# Mutating a nanobody against an immunity 8 family protein

The target was an immunity 8 family protein from an unclassified Stenotrophomonas.

Target sequence: MKAVLKGMTNDYFDLEEWEPEDPLDFSLDLLLRIGGSNSSGADNFDLVVCTPKWLARYSDAGMWGRGMLVINHYDADLIRSKVVEYIDACSGEDWMSTASRLSRVFLWEFEGYKQ

Starting nanobody, numbered sequentially along the chain: QVQLQESGGGLVMTGGSLRLSCAVSGRTSNIVSYAWFRQAPGKEREFVSGMRWDNGATYSADSVKDRFTISRDKTKNTVYLQMNSLKPEDTAVYYCAAKRALGITDLRRLSAIDYWGQGTQVTVSS

Predicted starting complex, target first:
Amino acid sequence: MKAVLKGMTNDYFDLEEWEPEDPLDFSLDLLLRIGGSNSSGADNFDLVVCTPKWLARYSDAGMWGRGMLVINHYDADLIRSKVVEYIDACSGEDWMSTASRLSRVFLWEFEGYKQ
Amino acid sequence: QVQLQESGGGLVMTGGSLRLSCAVSGRTSNIVSYAWFRQAPGKEREFVSGMRWDNGATYSADSVKDRFTISRDKTKNTVYLQMNSLKPEDTAVYYCAAKRALGITDLRRLSAIDYWGQGTQVTVSS
Repeated sequence: MKAVLKGMTNDYFDLEEWEPEDPLDFSLDLLLRIGGSNSSGADNFDLVVCTPKWLARYSDAGMWGRGMLVINHYDADLIRSKVVEYIDACSGEDWMSTASRLSRVFLWEFEGYKQ
Repeated sequence: QVQLQESGGGLVMTGGSLRLSCAVSGRTSNIVSYAWFRQAPGKEREFVSGMRWDNGATYSADSVKDRFTISRDKTKNTVYLQMNSLKPEDTAVYYCAAKRALGITDLRRLSAIDYWGQGTQVTVSS
């Protein structure tokens, strides 16, 4: 099967019209809708895009590093291309195997479900 | 550790206004977002409004977005909820909430929240 990105949104603002105040020091919360190319459905996945400078301010006590894409500076085209590239790399025989691979980086809303 | 203390609840008539405050203290350097939730008797706790601390960007549940406004005062380290045009269905305990960096990003999900306040009662009478 082929997995595709069906939506990429942020709850606070329109990603097409937003840029961070400091392109070297930001985080961006993304809700990703991903599903099969021949399906109308999609599952939700979480991803935080962030910079090393932002991480340095928030990691004094340590933090677990899952669920993020680290980039040196804000680049909307790069963010989208990295997300699509990973989705393409994770496409497998069925949705369950594909979503399981996606969940190695993206936080899948159904992670841990047995069926 | 983060401490959240709500205040400003009380009894108000339909159509009235209240402003809730949430005093924030403790180790807040890793907090990226604050939110308000509410829980009516016999119902599940539900998202009301959320805000990024650094830039003040906000979003709210559809049921309140034209009437309630979340805000903050960085010098007082306080989060606010201005509630206007109150209705009896707004009666609930209101909770201040805080989210650390990373993890679940959707503030509407209870599992995204790392710290909770004790709550303040808002009662809207006819």

Every structure and binding outcome described here was computed, not measured.

## Thr58→Asn and Arg108→Lys

Given Thr58→Asn and Arg108→Lys, the binder was predicted to bind better, and this mutant became the incumbent, the best design so far. CDR2 position 58 still only grazed the target's Tyr12, and Lys108 in CDR3 kept arginine's salt bridge to the target's Asp11. These contacts did not explain the gain.

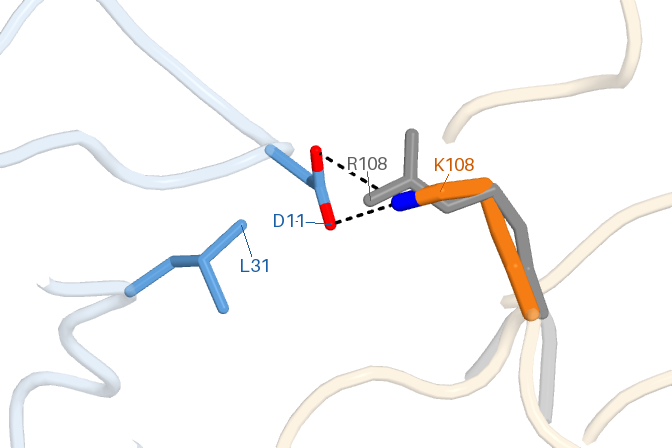
Arg108→Lys near the target's Asp11 and Leu31, with the old side chain gray, the new one orange and target residues blue. Only one of the repeated predictions is pictured each time, with dashes for its possible hydrogen bonds; a bond that most other predictions lack is treated as absent in the text.

## Ile31→Thr and Tyr59→Gly

In predicted binding, Ile31→Thr with Tyr59→Gly made the binder far inferior to the incumbent. No reliable pose emerged. Ile31 in CDR1 had been peripheral, but Tyr59 in CDR2 had hydrogen-bonded to the target's Asp11 and packed against Asp11 and Tyr12, so losing its side chain was the likelier cause.

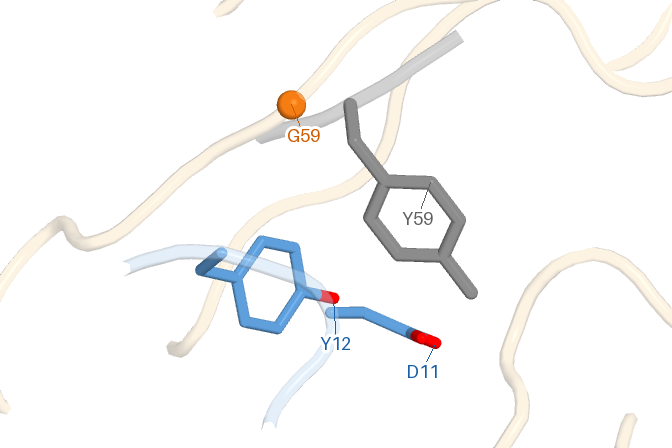
Tyr59→Gly beside the target's Asp11 and Tyr12.

## Tyr59→Trp and Gly103→Ala

With Tyr59→Trp and Gly103→Ala, predicted binding was poorer. Trp59 still lay against the target's Tyr12 but, lacking tyrosine's hydroxyl, no longer engaged Asp11. Ala103 in CDR3 brushed a different patch, the target's Met63 and Trp64. The pose shifted, and despite new CDR2 contacts, the binder's Ala101 left the target's helical Trp54 and Tyr58.

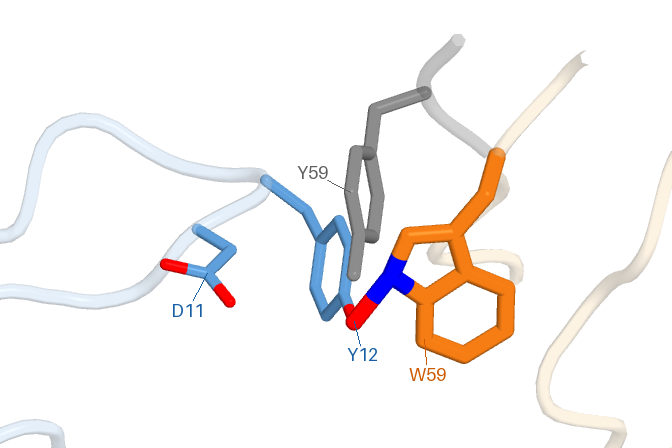
Tyr59→Trp beside the target's Asp11 and Tyr12.

## Gly50→Trp and Arg52→Asn

After Gly50→Trp and Arg52→Asn, both in CDR2, the binder was expected to bind far more loosely. The model could not place it with confidence. Arg52 had packed against the target's Tyr12, hydrogen-bonded to Ser27 and formed a salt bridge with Asp29. Short, neutral asparagine could not supply that charge, and tryptophan may have crowded the space near Tyr12.

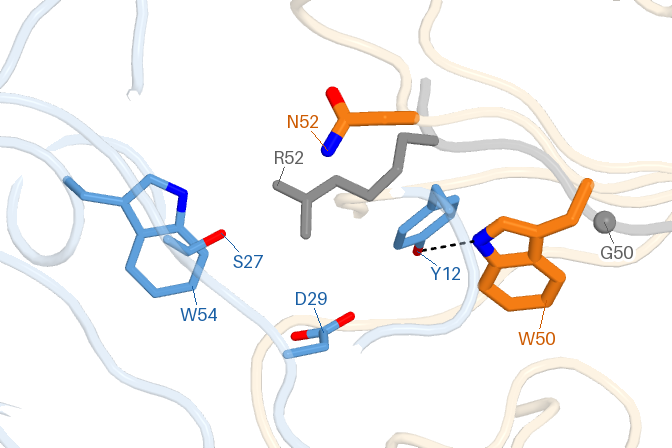
Arg52→Asn and Gly50→Trp with the target's Tyr12, Ser27, Asp29 and Trp54.

## Ile31→Leu and Asn58→Phe

The Ile31→Leu, Asn58→Phe mutant behaved in the model about like the incumbent, which stayed. As before, position 31 only skimmed the target's Tyr58, and position 58 its Tyr12. Both seemed too peripheral for hydrophobic side chains to add much.

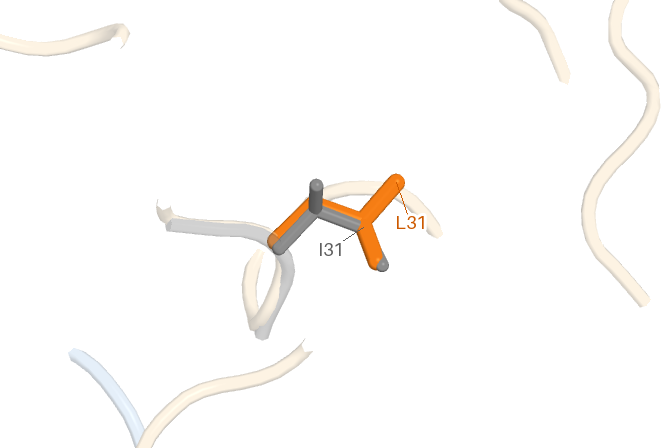
Ile31→Leu, with no target residue close enough to be drawn.

## Ala57→Thr and Tyr59→Ser

The Ala57→Thr, Tyr59→Ser mutant was predicted to bind far less tightly than the incumbent. Its pose was uncertain. Both original CDR2 residues had rested on the target's Tyr12. Serine kept a hydroxyl but probably lacked the reach to Asp11, while branched threonine may have fit poorly in alanine's place.

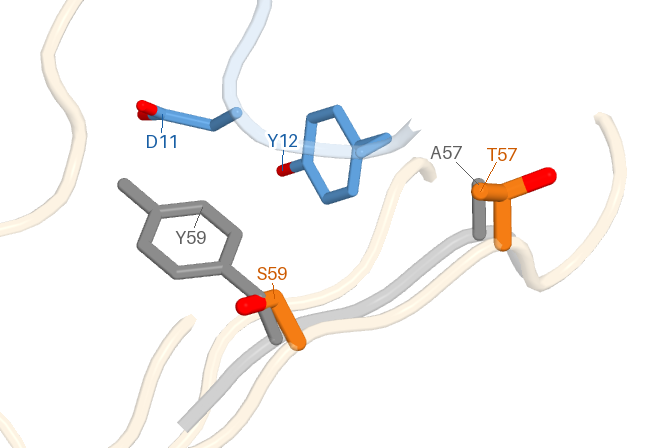
Tyr59→Ser and Ala57→Thr beside the target's Asp11 and Tyr12.

## Ala57→Phe and Leu102→Pro

Given Ala57→Phe and Leu102→Pro, the binder was expected to bind far worse. No convincing complex formed. Leu102 in CDR3 had covered the target's hydrophobic Val48, Met63 and Met68. Proline could have lost that packing or bent the loop, and phenylalanine could have collided with the target's Tyr12.

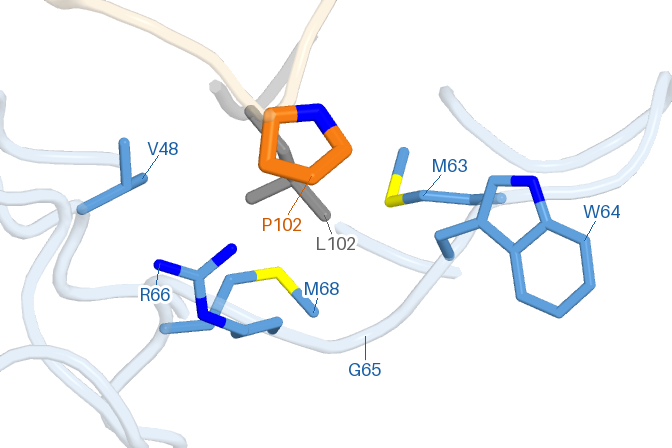
Leu102→Pro near the target's Val48, Met63, Trp64 and Met68.

## Gly103→Asp and Leu107→His

In modelled binding, Gly103→Asp with Leu107→His left the binder far behind the incumbent. There was no dependable pose. Both CDR3 residues had made only faint contact, but Gly103 lay near the target's Asp46 and Val48, plausibly a poor place for negative charge. Histidine also replaced a nonpolar side chain near the target's Tyr12.

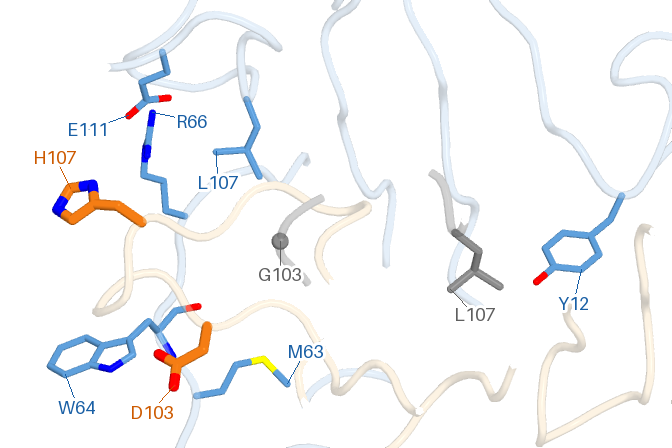
Leu107→His and Gly103→Asp laid onto the earlier pose, near the target's Tyr12, Met63, Trp64 and Arg66.

## Trp53→Asp and Leu102→Tyr

With Trp53→Asp and Leu102→Tyr, predicted binding was better, and both mutations were carried forward. Trp53 in CDR2 had made no consistent contact, whereas Asp53 hydrogen-bonded to the target's Tyr58. Tyr102 traded leucine's contacts for aromatic packing on the target's Trp64.

The binder's unchanged Asp54 also gained hydrogen bonds to the target's Trp54 and Tyr58. These new bonds to the helix may have outweighed two losses: Ala101's packing on the target's Trp54 and Thr105's hydrogen bond to its Asp46.

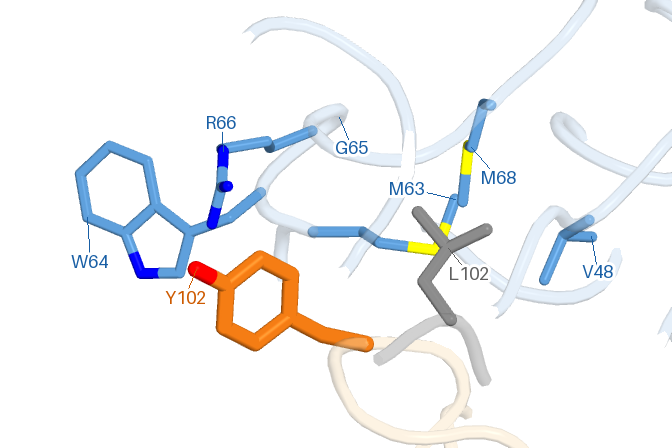
Leu102→Tyr near the target's Val48, Met63, Trp64 and Met68.

## Asn58→Ser and Thr105→Pro

After Asn58→Ser and Thr105→Pro, the binder was predicted to bind tighter, and this mutant took over as the incumbent. Ser58 remained marginal. Pro105 in CDR3 gave up a backbone hydrogen bond to the target's Asp46, but kept packing on Asp29 and Asp46 and added Val48. The binder's Ala101 regained the target's Trp54. Proline's ring may have suited these strands while steadying the loop, though it was never tested alone.

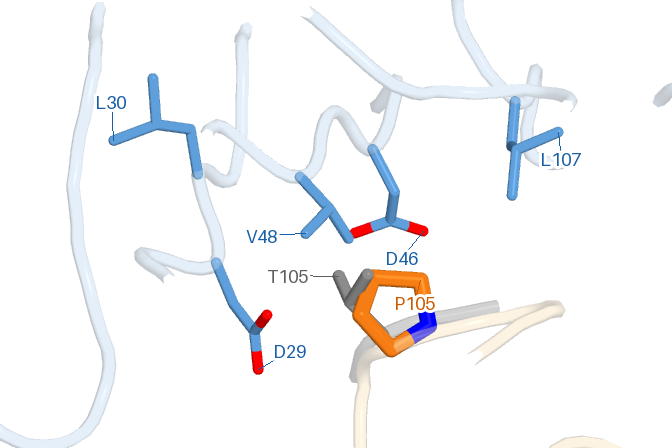
Thr105→Pro against the target's Asp29, Asp46 and Val48.

## Asn30→Ser and Arg52→Lys

The Asn30→Ser, Arg52→Lys mutant was modelled as roughly equivalent to the incumbent and was not kept. Ser30 in CDR1 stayed at the fringe. Lys52 lost the salt bridge to the target's Asp29 but held Tyr12 and hydrogen-bonded to both the side chain and backbone of Ser27. The binder's Ala101 moved from the helix to the target's Met63, and its Asp54 gained a bond to Ser27. Gains and losses apparently balanced.

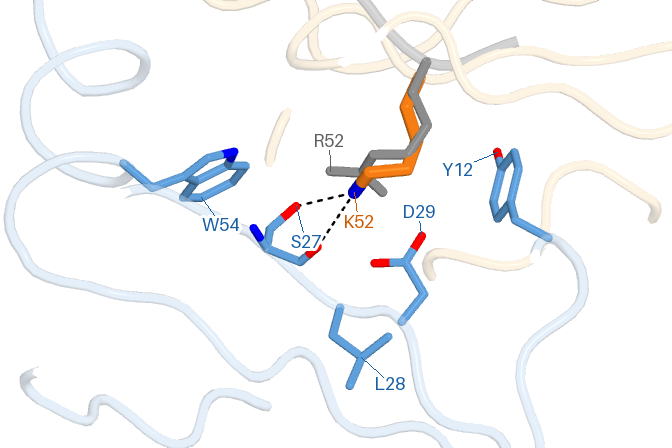
Arg52→Lys with the target's Tyr12, Ser27 and Asp29.

## Arg52→His and Leu107→Ile

The Arg52→His, Leu107→Ile mutant was expected to hold the target far more weakly than the incumbent. It found no credible pose. Leu107 had only brushed the target's Tyr12, so suspicion fell on histidine, probably too short and too weakly charged to replace arginine at the target's Ser27 and Asp29.

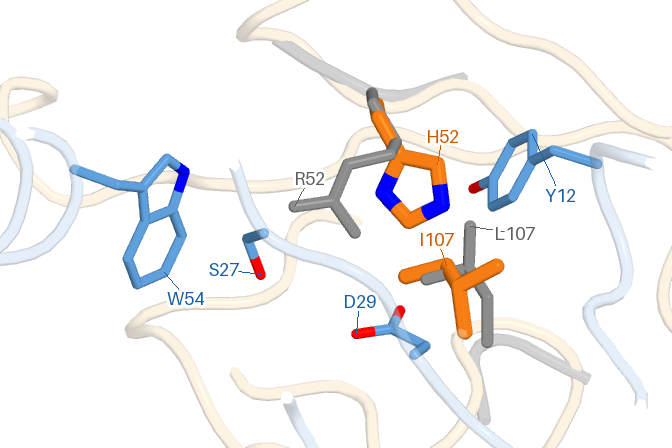
Arg52→His and Leu107→Ile laid onto the earlier pose, with the target's Tyr12, Ser27 and Asp29.

## Ser29→Gly and Asp54→Ser

Given Ser29→Gly and Asp54→Ser, the binder was predicted to bind far worse. Its placement became unreliable. Ser29 in CDR1 had touched the target only lightly, while Asp54 in CDR2 had packed against and hydrogen-bonded to the target's Trp54 and Tyr58. Serine probably could not sustain that network, and glycine may have loosened CDR1.

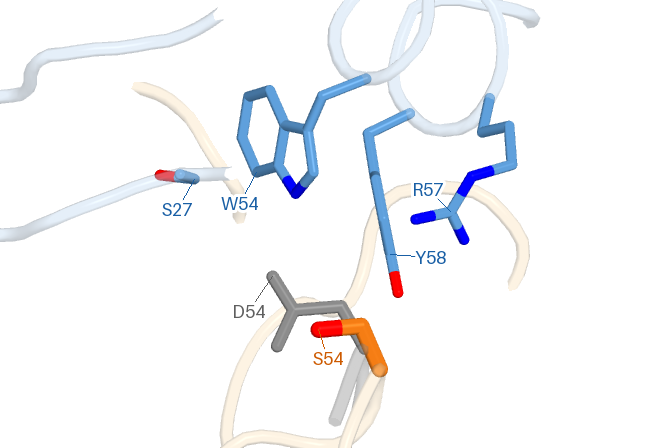
Asp54→Ser laid onto the earlier pose, near the target's Ser27, Trp54, Arg57 and Tyr58.

## Arg52→Lys and Lys108→Arg

In predicted binding, Arg52→Lys with Lys108→Arg made the binder inferior to the incumbent. Lys52 again lost the target's Asp29, with the same rearrangement as before, while Arg108 kept the salt bridge to the target's Asp11. Since Lys52 had been tolerated alongside Ser30, this hinted that lysine suited position 108 better, consistent with the first mutant. The contacts did not show why.

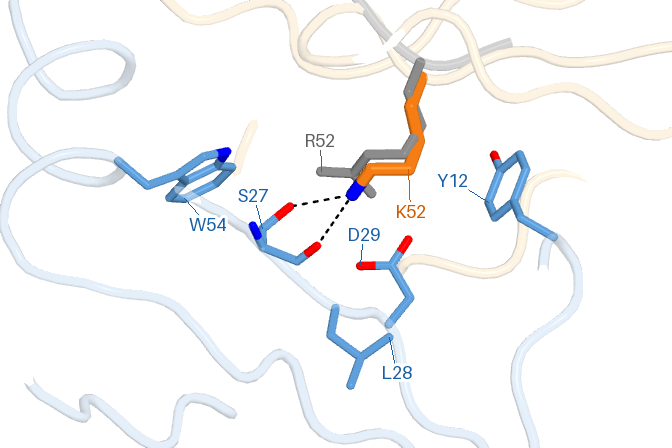
Arg52→Lys with the target's Tyr12, Ser27, Leu28 and Asp29.

## Asn30→Met and Tyr59→Ser

With Asn30→Met and Tyr59→Ser, computed binding was far poorer. Met30 gained packing on the target's Ala61, but Ser59 kept only Tyr12 and lost Asp11 entirely. The binder's Ala101 also came off the helix. Every mutant lacking Tyr59 had now fared worse, suggesting that its ring and hydroxyl were both needed.

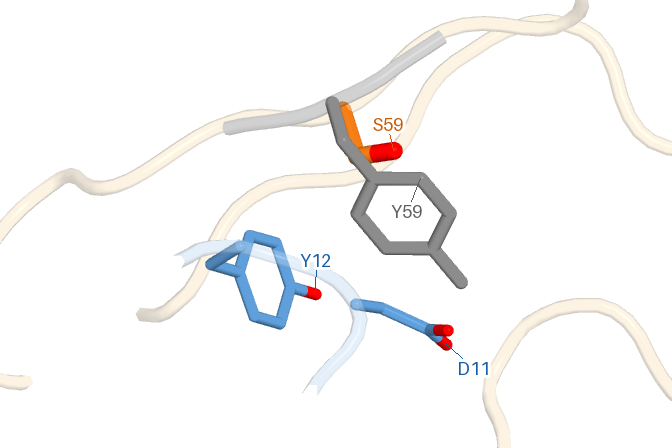
Tyr59→Ser beside the target's Asp11 and Tyr12.

## Tyr102→Leu and Lys108→Tyr

After Tyr102→Leu and Lys108→Tyr, the binder was expected to bind far more weakly. No trustworthy pose remained. Tyr102 had packed on the target's Met63 and Trp64, but leucine had served there in earlier designs. That made the removal of Lys108's charge, opposite the target's Asp11, the stronger suspect.

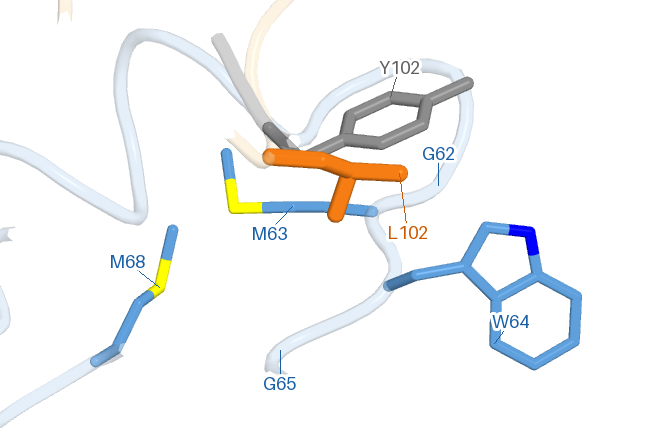
Tyr102→Leu laid onto the earlier pose, near the target's Met63, Trp64 and Met68.

## Asn30→Thr and Asp54→Tyr

The Asn30→Thr, Asp54→Tyr mutant behaved in the model as a severely compromised binder, without a settled pose. Position 30 had been peripheral. Tyrosine at 54 probably could not reproduce the compact aspartate's hydrogen bonding to the target's Trp54 and Tyr58.

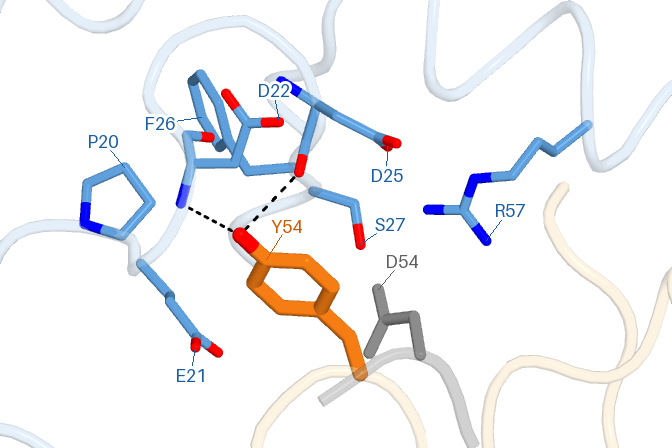
Asp54→Tyr near the target's Glu21, Asp22, Asp25, Ser27 and Arg57.

## Arg52→Pro and Ala57→Val

The Arg52→Pro, Ala57→Val mutant was predicted to bind far less tightly than the incumbent. The model could not dock it convincingly. Proline removed the side chain that had bonded to the target's Ser27 and Asp29, and valine added bulk where Ala57 had nestled against the target's Tyr12 and Phe13.

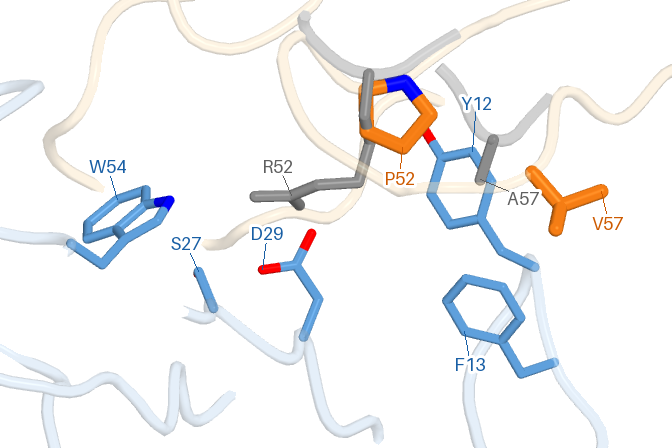
Arg52→Pro and Ala57→Val laid onto the earlier pose, with the target's Tyr12, Phe13, Ser27 and Asp29.

## What this target wants

The best design carried Trp53→Asp, Thr58→Ser, Leu102→Tyr, Thr105→Pro and Arg108→Lys. It was predicted to bind far better than the starting nanobody, with a moderately confident interface.

Final sequence: QVQLQESGGGLVMTGGSLRLSCAVSGRTSNIVSYAWFRQAPGKEREFVSGMRDDNGASYSADSVKDRFTISRDKTKNTVYLQMNSLKPEDTAVYYCAAKRAYGIPDLKRLSAIDYWGQGTQVTVSS

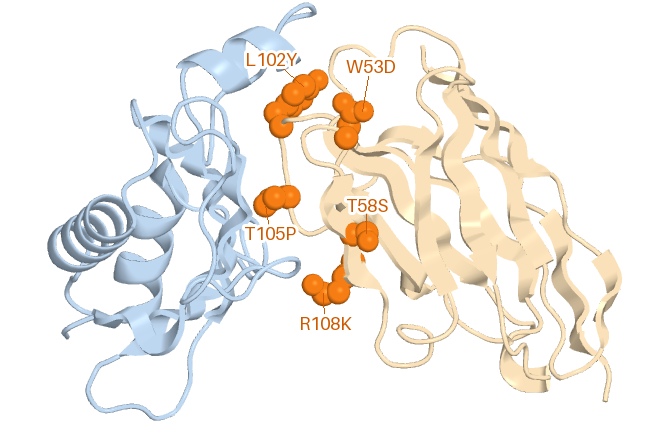
The final complex, with the target pale blue, the binder pale orange and side chains that differ from the start as orange spheres.

Because mutations came in pairs, preferences at single positions remained inferences. Against the target's loop from Asp11 to Phe13, the predictions favored Tyr59 for its ring and hydroxyl, a small Ala57, and a positive residue at 108, preferably lysine. Against the target's strands, they favored a long, positive side chain at 52, with arginine reaching Asp29, and a compact Pro105. The binder's Arg109 added a salt bridge to the target's Asp46.

At the target's helix, the predictions favored aspartates at binder positions 53 and 54, hydrogen-bonding to the target's Tyr58 and Trp54, with Ala101 packed alongside. An aromatic Tyr102 suited the target's Met63 and Trp64. Binder positions 30, 31 and 58 appeared more forgiving.

The predictions disfavored mutants that replaced the binder's Tyr59 or Asp54, put a short side chain at 52, removed the charge at 108, or enlarged Gly50, Ala57 or Gly103.